A methionine on a short loop between two helices marks this site on the HTH cro/C1-type domain-containing protein from Rhodobacterales. Threonines and a glycine lead into it, and a lysine and a phenylalanine end another helix nearby. The binder was a 115-residue nanobody, numbered here sequentially along its chain. All structures and binding effects described here were computed, and none was measured.

The target sequence: MKNAETSTNDKYPYAEIGRRLRVLRETTGMNKADYAAICGYNYTRYINWESGHRRMMPDDAIILCEKFGVTLDFIYRGIEAQLPHSLLIAMSSKPRDKATKMSNETPE

The starting nanobody: QVQLVESGGGLVQAGGSLRLSCAASGFTVSTYNMYWYRQAPGKEREWVAAILSASGSLEYADSVKGRFTISRDNAKNTVYLQMNSLKPEDTAVYYCYVFINQGYWGQGTQVTVSA

Here is the predicted structure of the unmutated complex.
Amino acid sequence: MKNAETSTNDKYPYAEIGRRLRVLRETTGMNKADYAAICGYNYTRYINWESGHRRMMPDDAIILCEKFGVTLDFIYRGIEAQLPHSLLIAMSSKPRDKATKMSNETPE
Amino acid sequence: QVQLVESGGGLVQAGGSLRLSCAASGFTVSTYNMYWYRQAPGKEREWVAAILSASGSLEYADSVKGRFTISRDNAKNTVYLQMNSLKPEDTAVYYCYVFINQGYWGQGTQVTVSA
């Protein structure tokens, strides 16, 4: 069910929005505190948005659109059609791990 | 095969400057957000700077604003970090980072700033 909030989690009614916010943040490698800071967000408000406990308001979502090239349709509805290339692979591949260190020395 | 190789680190006196390079292969630097991170001994890795591909925005941690500049050279497929007015607290291993289908890190380059 695309864009649907989970019916089994009343404490987190905006979990799908929160998941997309989390995936966007995770592509940066930043923890929540650093990420909130570069976006100009209050930390407590941001963690409530990412968890899905509260819904991010459009004025705050526009900051992400300006910085990362995401759209309001992506954030609120999960529509990926106009995402920048740097995010399309991340959203379709779902991050599995934090970062993997790469070296030019030895093949794995 | 995605590969990131940092270079340009070294020993420098406080107030000095260094330019780090991150040579990338296996992808085009202009199409992905590129980041610099650093890690001092015994500390967590911390974000330093980013160049965001969609907006062209340059972003910096508060601790380095006005002193560090991130840039890229698309012909060389390389990202740079120009570090000016260096302080002893800038001492760390500096890493280049990109997310494609997963996060990729370089092996890092050591920067040591003496008082």

In the starting model, the nanobody's Tyr35, Tyr37, Trp47 and Tyr97 gathered around the target's Thr28, Gly29 and Met30, while CDR2 reached Lys67 and Phe68. Each round made one mutation in the working design, the best sequence up to that point, and was judged against it.

The first round tried Phe99Val in CDR3, where the phenylalanine lay against the target's Thr27, Ala90 and Pro95. Predicted binding was essentially unchanged, and the mutation was not kept. Valine retained Thr27 and Ala90 but lost Pro95. As the pose shifted, the nanobody's Trp47 gained the target's Asp34 and its Tyr97 left Thr28. A smaller hydrophobic side chain apparently sufficed here.

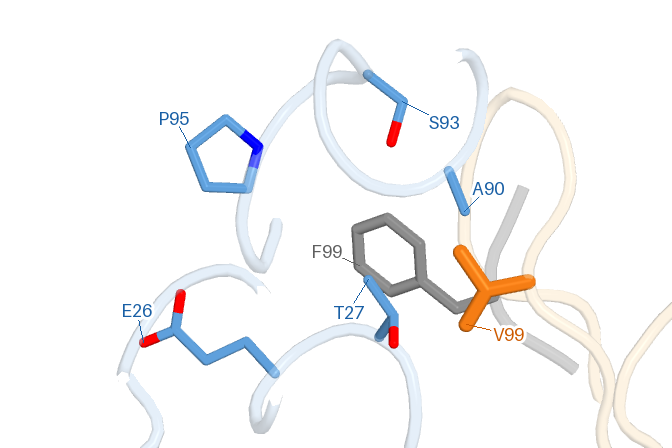
Phe99Val near the target's Thr27, Ala90 and Pro95, with the old side chain gray, the new one orange and target residues blue. These views use one predicted model apiece and draw its polar contacts as dashes; a bond that most other predictions lack is treated as absent in the text.

Tyr97Phe removed the hydroxyl from a CDR3 ring that rested on the target's Thr28 and Gly29. This left predicted binding about where it was, so the tyrosine stayed. Phenylalanine covered the same residues, and a change in pose brought the nanobody's Phe99 against the target's Glu26. The ring seemed to matter more than its hydroxyl.

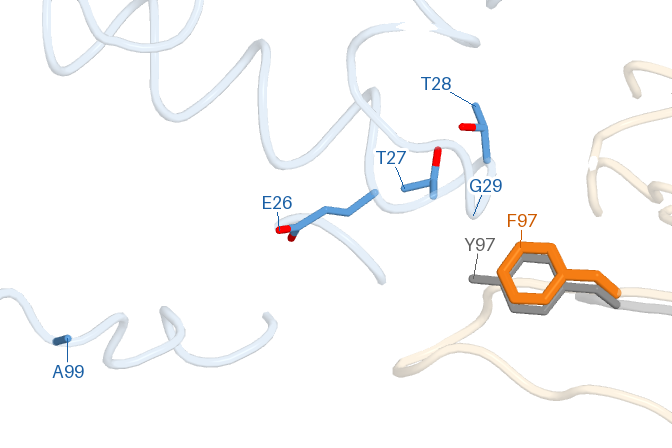
Tyr97Phe beside the target's Glu26, Thr27, Thr28 and Gly29.

In CDR1, Tyr35His replaced a tyrosine that packed against the target's Thr28 and Met30. It was predicted to impair binding severely and was discarded. The nanobody could no longer be placed reliably, leaving no new contacts to interpret. A smaller, more polar imidazole probably made a poor partner for the threonine methyl and the methionine side chain.

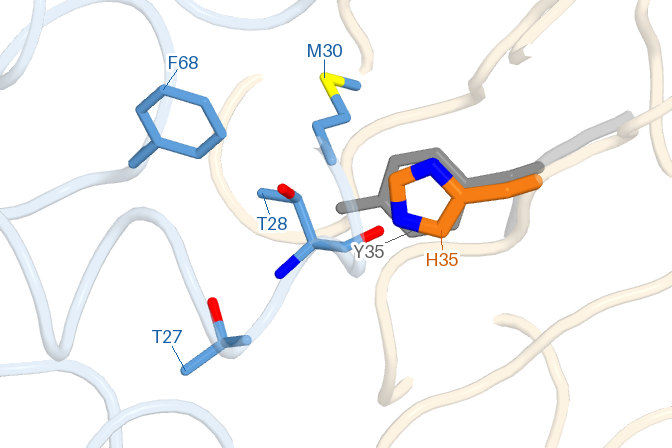
Tyr35His with the target's Thr27, Thr28, Met30 and Phe68.

Also in CDR1, Tyr32Ser shortened a side chain that leaned on the target's Ser86. The mutation was predicted to improve binding and entered the working design. Serine made no persistent contact of its own, but the nanobody settled differently, with Trp47 now meeting the target's Asp34. Removing the ring may have allowed a better overall fit, although the contacts alone did not explain the gain.

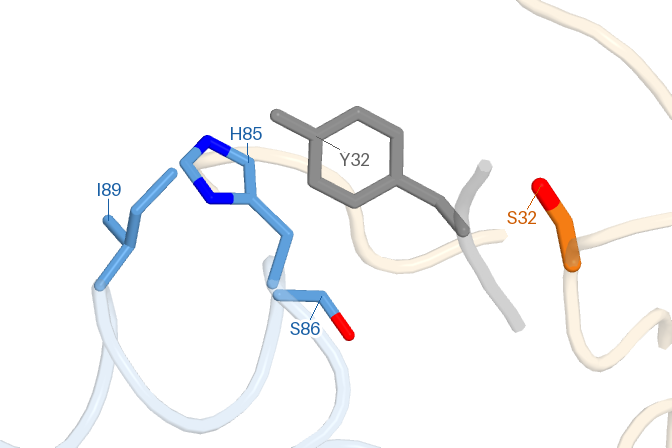
Tyr32Ser near the target's His85, Ser86 and Ile89.

Ala54Gly took the methyl group off a CDR2 residue that had started against the target's Pro84 and now touched Phe68. A large loss of binding was predicted, and alanine was retained. Glycine had no lasting contact with the target, and the pose moved. The likely costs were a lost hydrophobic contact and a more flexible loop, since glycine gives the backbone extra freedom.

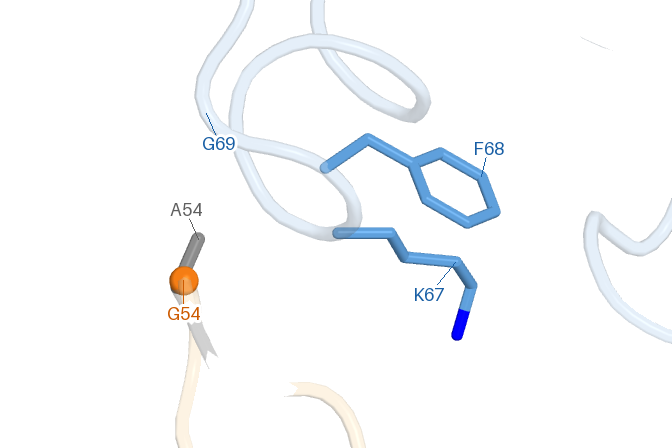
Ala54Gly opposite the target's Lys67, Phe68 and Gly69.

The next round made Tyr35Phe, at the CDR1 ring lying on the target's Thr28 and Met30. Predicted binding improved, and Phe35 joined Ser32 in the working design. The phenylalanine packed against the same residues. Because the tyrosine hydroxyl had shown no hydrogen bond to the target, removing it plausibly spared the cost of burying a polar group while preserving the ring's fit.

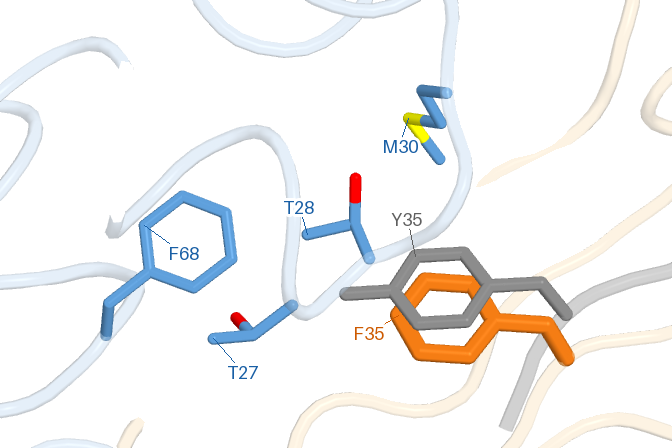
Tyr35Phe among the target's Thr27, Thr28, Met30 and Phe68.

Glu59Met changed a CDR2 glutamate that touched the target's Ile38 and formed a salt bridge with Lys67. It was predicted to impair binding and was not adopted. Methionine still reached Ile38 but had no charge to pair with the lysine. Extra hydrophobicity apparently could not make up for the missing salt bridge.

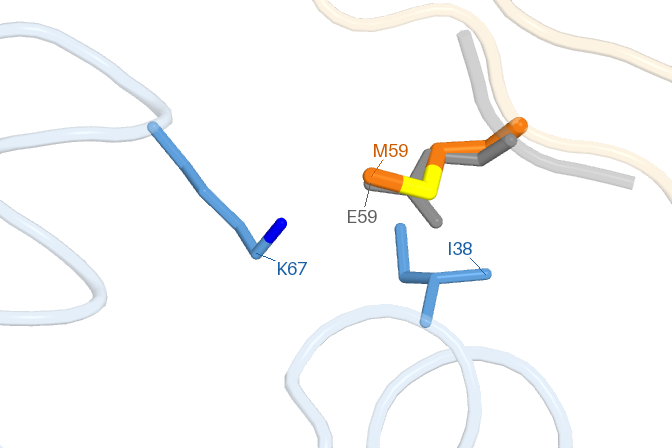
Glu59Met with the target's Ile38 and Lys67.

Asn101Ser trimmed a CDR3 residue that only grazed the target's Ile89 and Ser93. The prediction showed no real difference in binding, and asparagine remained. Serine brushed Ile89 alone. Exchanging small polar side chains at the rim of the interface probably put little at stake.

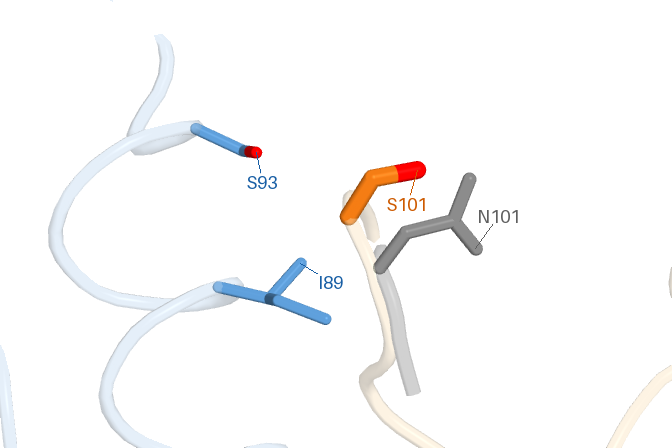
Asn101Ser near the target's Ile89 and Ser93.

With Tyr97Lys, a flexible, charged chain replaced the CDR3 tyrosine, which by then hydrogen-bonded to the target's Thr27 backbone as well as covering Thr28 and Gly29. This was predicted to impair binding greatly, and it was dropped. Lysine lost the hydrogen bond and only skimmed Thr28 and Gly29. The pose shifted, giving the nanobody's Asn101 a backbone hydrogen bond to the target's Ser93. Since phenylalanine had been tolerated earlier, the likelier problem was losing a flat ring, which can lie close against a glycine, perhaps compounded by the new charge.

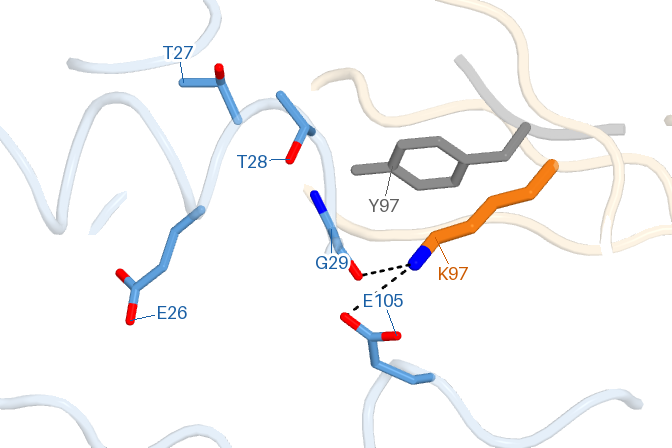
Tyr97Lys beside the target's Thr27, Thr28, Gly29 and Glu105.

Ser57Trp placed a large indole in CDR2, where serine had made glancing contact with the target's Lys67. Predicted binding fell sharply, so serine stayed. Tryptophan did pack against Glu66 and Lys67, but the nanobody moved and its framework Tyr37 lost its packing on the target's Gly29. Making room for the bulk seemed to disturb the central contacts, at a cost greater than the added surface was worth.

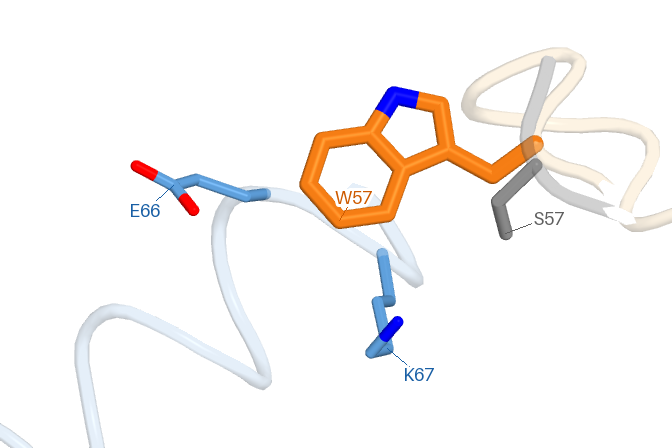
Ser57Trp with the target's Glu66 and Lys67.

Leu52Ala cut back the CDR2 leucine that sat against the target's Lys67 and Phe68. The mutation was predicted to impair binding drastically and went no further. No dependable arrangement of the complex emerged. Leucine can fill the space beside a phenyl ring and the aliphatic stem of a lysine, and a lone methyl was presumably too short to do so.

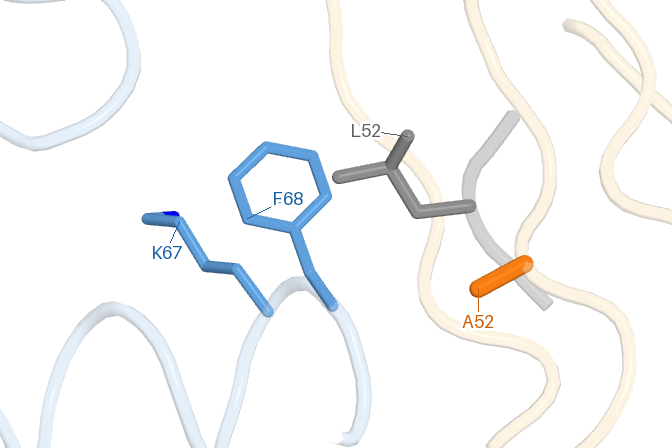
Leu52Ala opposite the target's Lys67 and Phe68.

Phe35His put an imidazole in place of the CDR1 phenyl ring resting on the target's Thr28 and Met30. The predicted loss of binding was large, and Phe35 was kept. As when histidine had replaced tyrosine, the model found no trustworthy pose. Aromatic character alone seemed insufficient, and the patch appeared to need a larger, less polar ring.

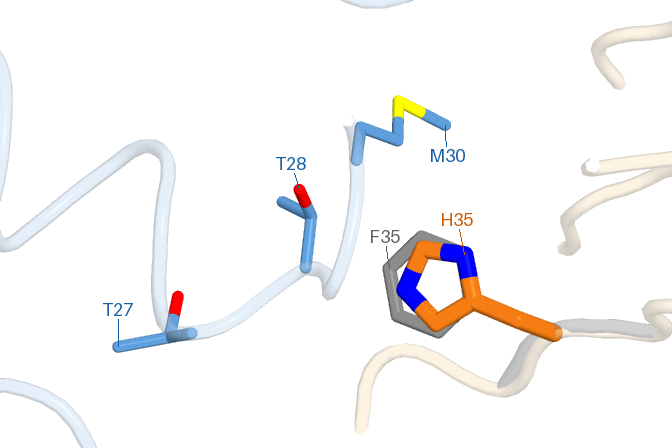
Phe35His, with the variant laid onto the earlier design's pose, near the target's Thr27, Thr28 and Met30.

Tyr97Pro exchanged the CDR3 tyrosine, with its hydrogen bond to the target's Thr27 backbone and its packing on Thr28 and Gly29, for a compact, rigid residue. It was predicted to impair binding and was set aside. Proline held no consistent target contact. In the altered pose, the nanobody's Phe99 left the target's Ala90, and its Thr31 gained a backbone hydrogen bond to Ser86. Loss of the aromatic ring was again a likely cause, though the contacts did not explain why proline cost less than lysine.

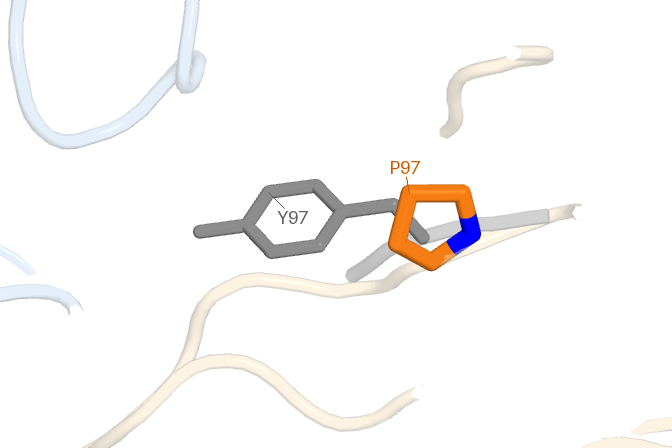
Tyr97Pro, with the old binder laid onto the new pose and no target residue close enough to be drawn.

Ala54Gly came up again, now with Phe35 in the working design and the alanine still against the target's Phe68. Once more it was predicted to impair binding heavily and was rejected. Glycine again lost touch with the target as the pose changed. A new hydrogen bond from the nanobody's Tyr97 to the target's Glu26 backbone did not compensate, which strengthened the inference that position 54 needed a side chain.

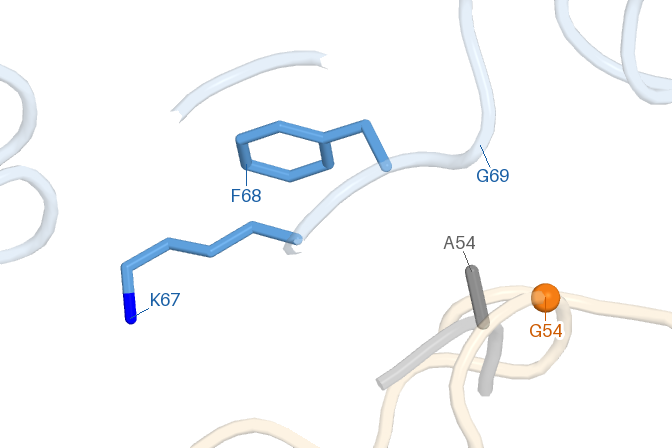
Ala54Gly in the Phe35 background, near the target's Lys67, Phe68 and Gly69.

Ala54His enlarged the same CDR2 residue, whose methyl touched only the target's Phe68. Histidine was predicted to improve binding and was carried forward alongside Ser32 and Phe35. It spread across Lys67, Phe68 and Gly69, where the helix gives way to a loop. Glycine, alanine and histidine together suggested that covering more of this helix end helped, and a polar ring may have suited its partly exposed surface.

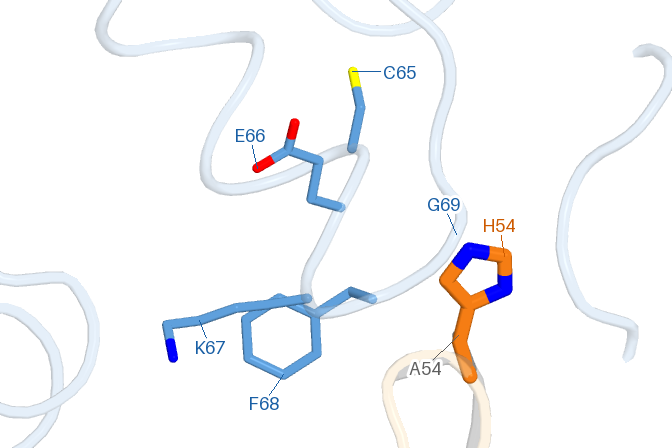
Ala54His with the target's Glu66, Lys67, Phe68 and Gly69.

Phe35Met swapped the CDR1 ring on the target's Thr28 and Met30 for a flexible hydrophobic chain. Binding was predicted to suffer badly, and the phenylalanine stayed. Methionine touched the same residues, so the identity of the contacts did not account for the drop. Taken with the tyrosine and histidine results, it suggested that the position needed the breadth and rigidity of a six-membered ring as well as a nonpolar surface.

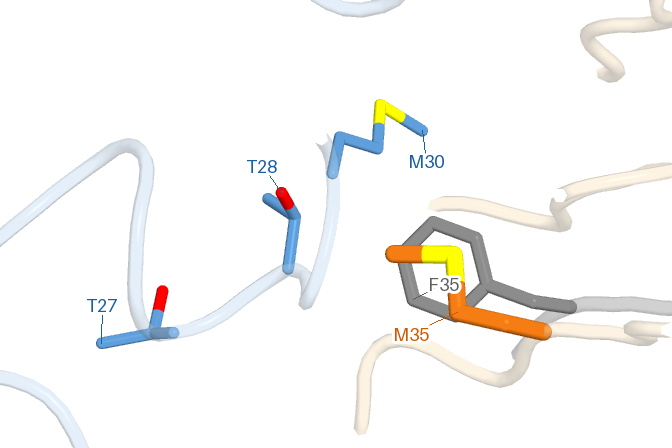
Phe35Met beside the target's Thr27, Thr28 and Met30.

Tyr104Leu altered a CDR3 tyrosine that by this stage just brushed the target's Asn104. It had little effect on predicted binding and was not taken up. Leucine made no stable target contact, while the nanobody's Tyr97 picked up packing against the target's Thr27. Position 104 appeared too peripheral for the exchange to matter.

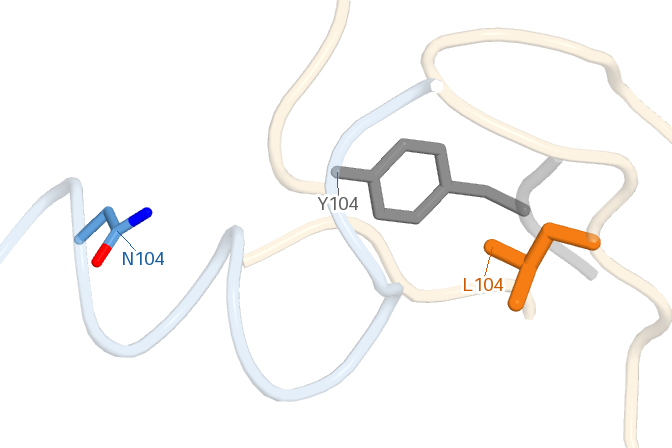
Tyr104Leu near the target's Asn104.

The best design of the run was Tyr32Ser/Tyr35Phe/Ala54His. It was predicted to bind far better than the starting nanobody, and its interface was modelled with confidence.

Its sequence: QVQLVESGGGLVQAGGSLRLSCAASGFTVSTSNMFWYRQAPGKEREWVAAILSHSGSLEYADSVKGRFTISRDNAKNTVYLQMNSLKPEDTAVYYCYVFINQGYWGQGTQVTVSA

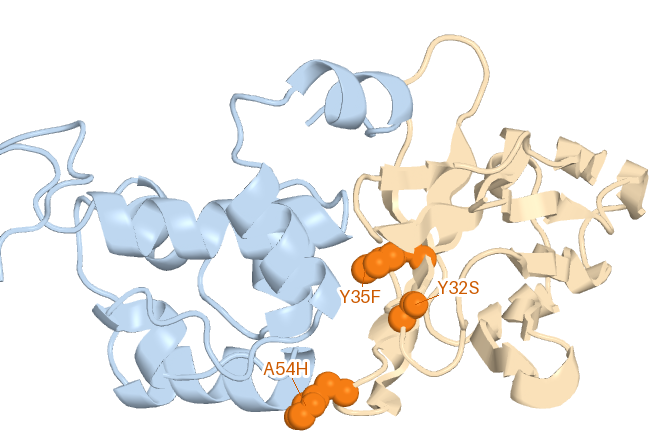
The whole final complex, with the target pale blue, the binder pale orange and the side chains that differ from the start as orange spheres.

The predictions favored a binder that gripped two neighboring features of the target. The first was the stretch from Thr27 to Met30, which was best served by broad aromatic rings. At nanobody position 35, phenylalanine did best, ahead of tyrosine, and at 97 either ring served. The framework's Tyr37 hydrogen-bonded to the backbone of the target's Thr28, Gly29 and Met30, and Trp47 covered Met30, Asp34 and Ile38, although neither nanobody residue was tested by mutation.

The second feature was the helix end at the target's Lys67 and Phe68. Here the models favored a substantial hydrophobic side chain such as leucine at nanobody position 52, histidine at 54 to extend the packing to Gly69, and glutamate at 59 to pair with Lys67. The nanobody's Ser55, also untested, added a hydrogen bond to that lysine's backbone.

Toward the edges, serine was preferred to tyrosine at nanobody position 32, and positions 99, 101 and 104 tolerated the smaller residues tried. The predictions argued against histidine or methionine at 35, lysine or proline at 97, shrinking 52 or 54, removing the charge at 59, and putting the bulk of tryptophan at 57, where new contacts came at the expense of the packing on the target's central loop.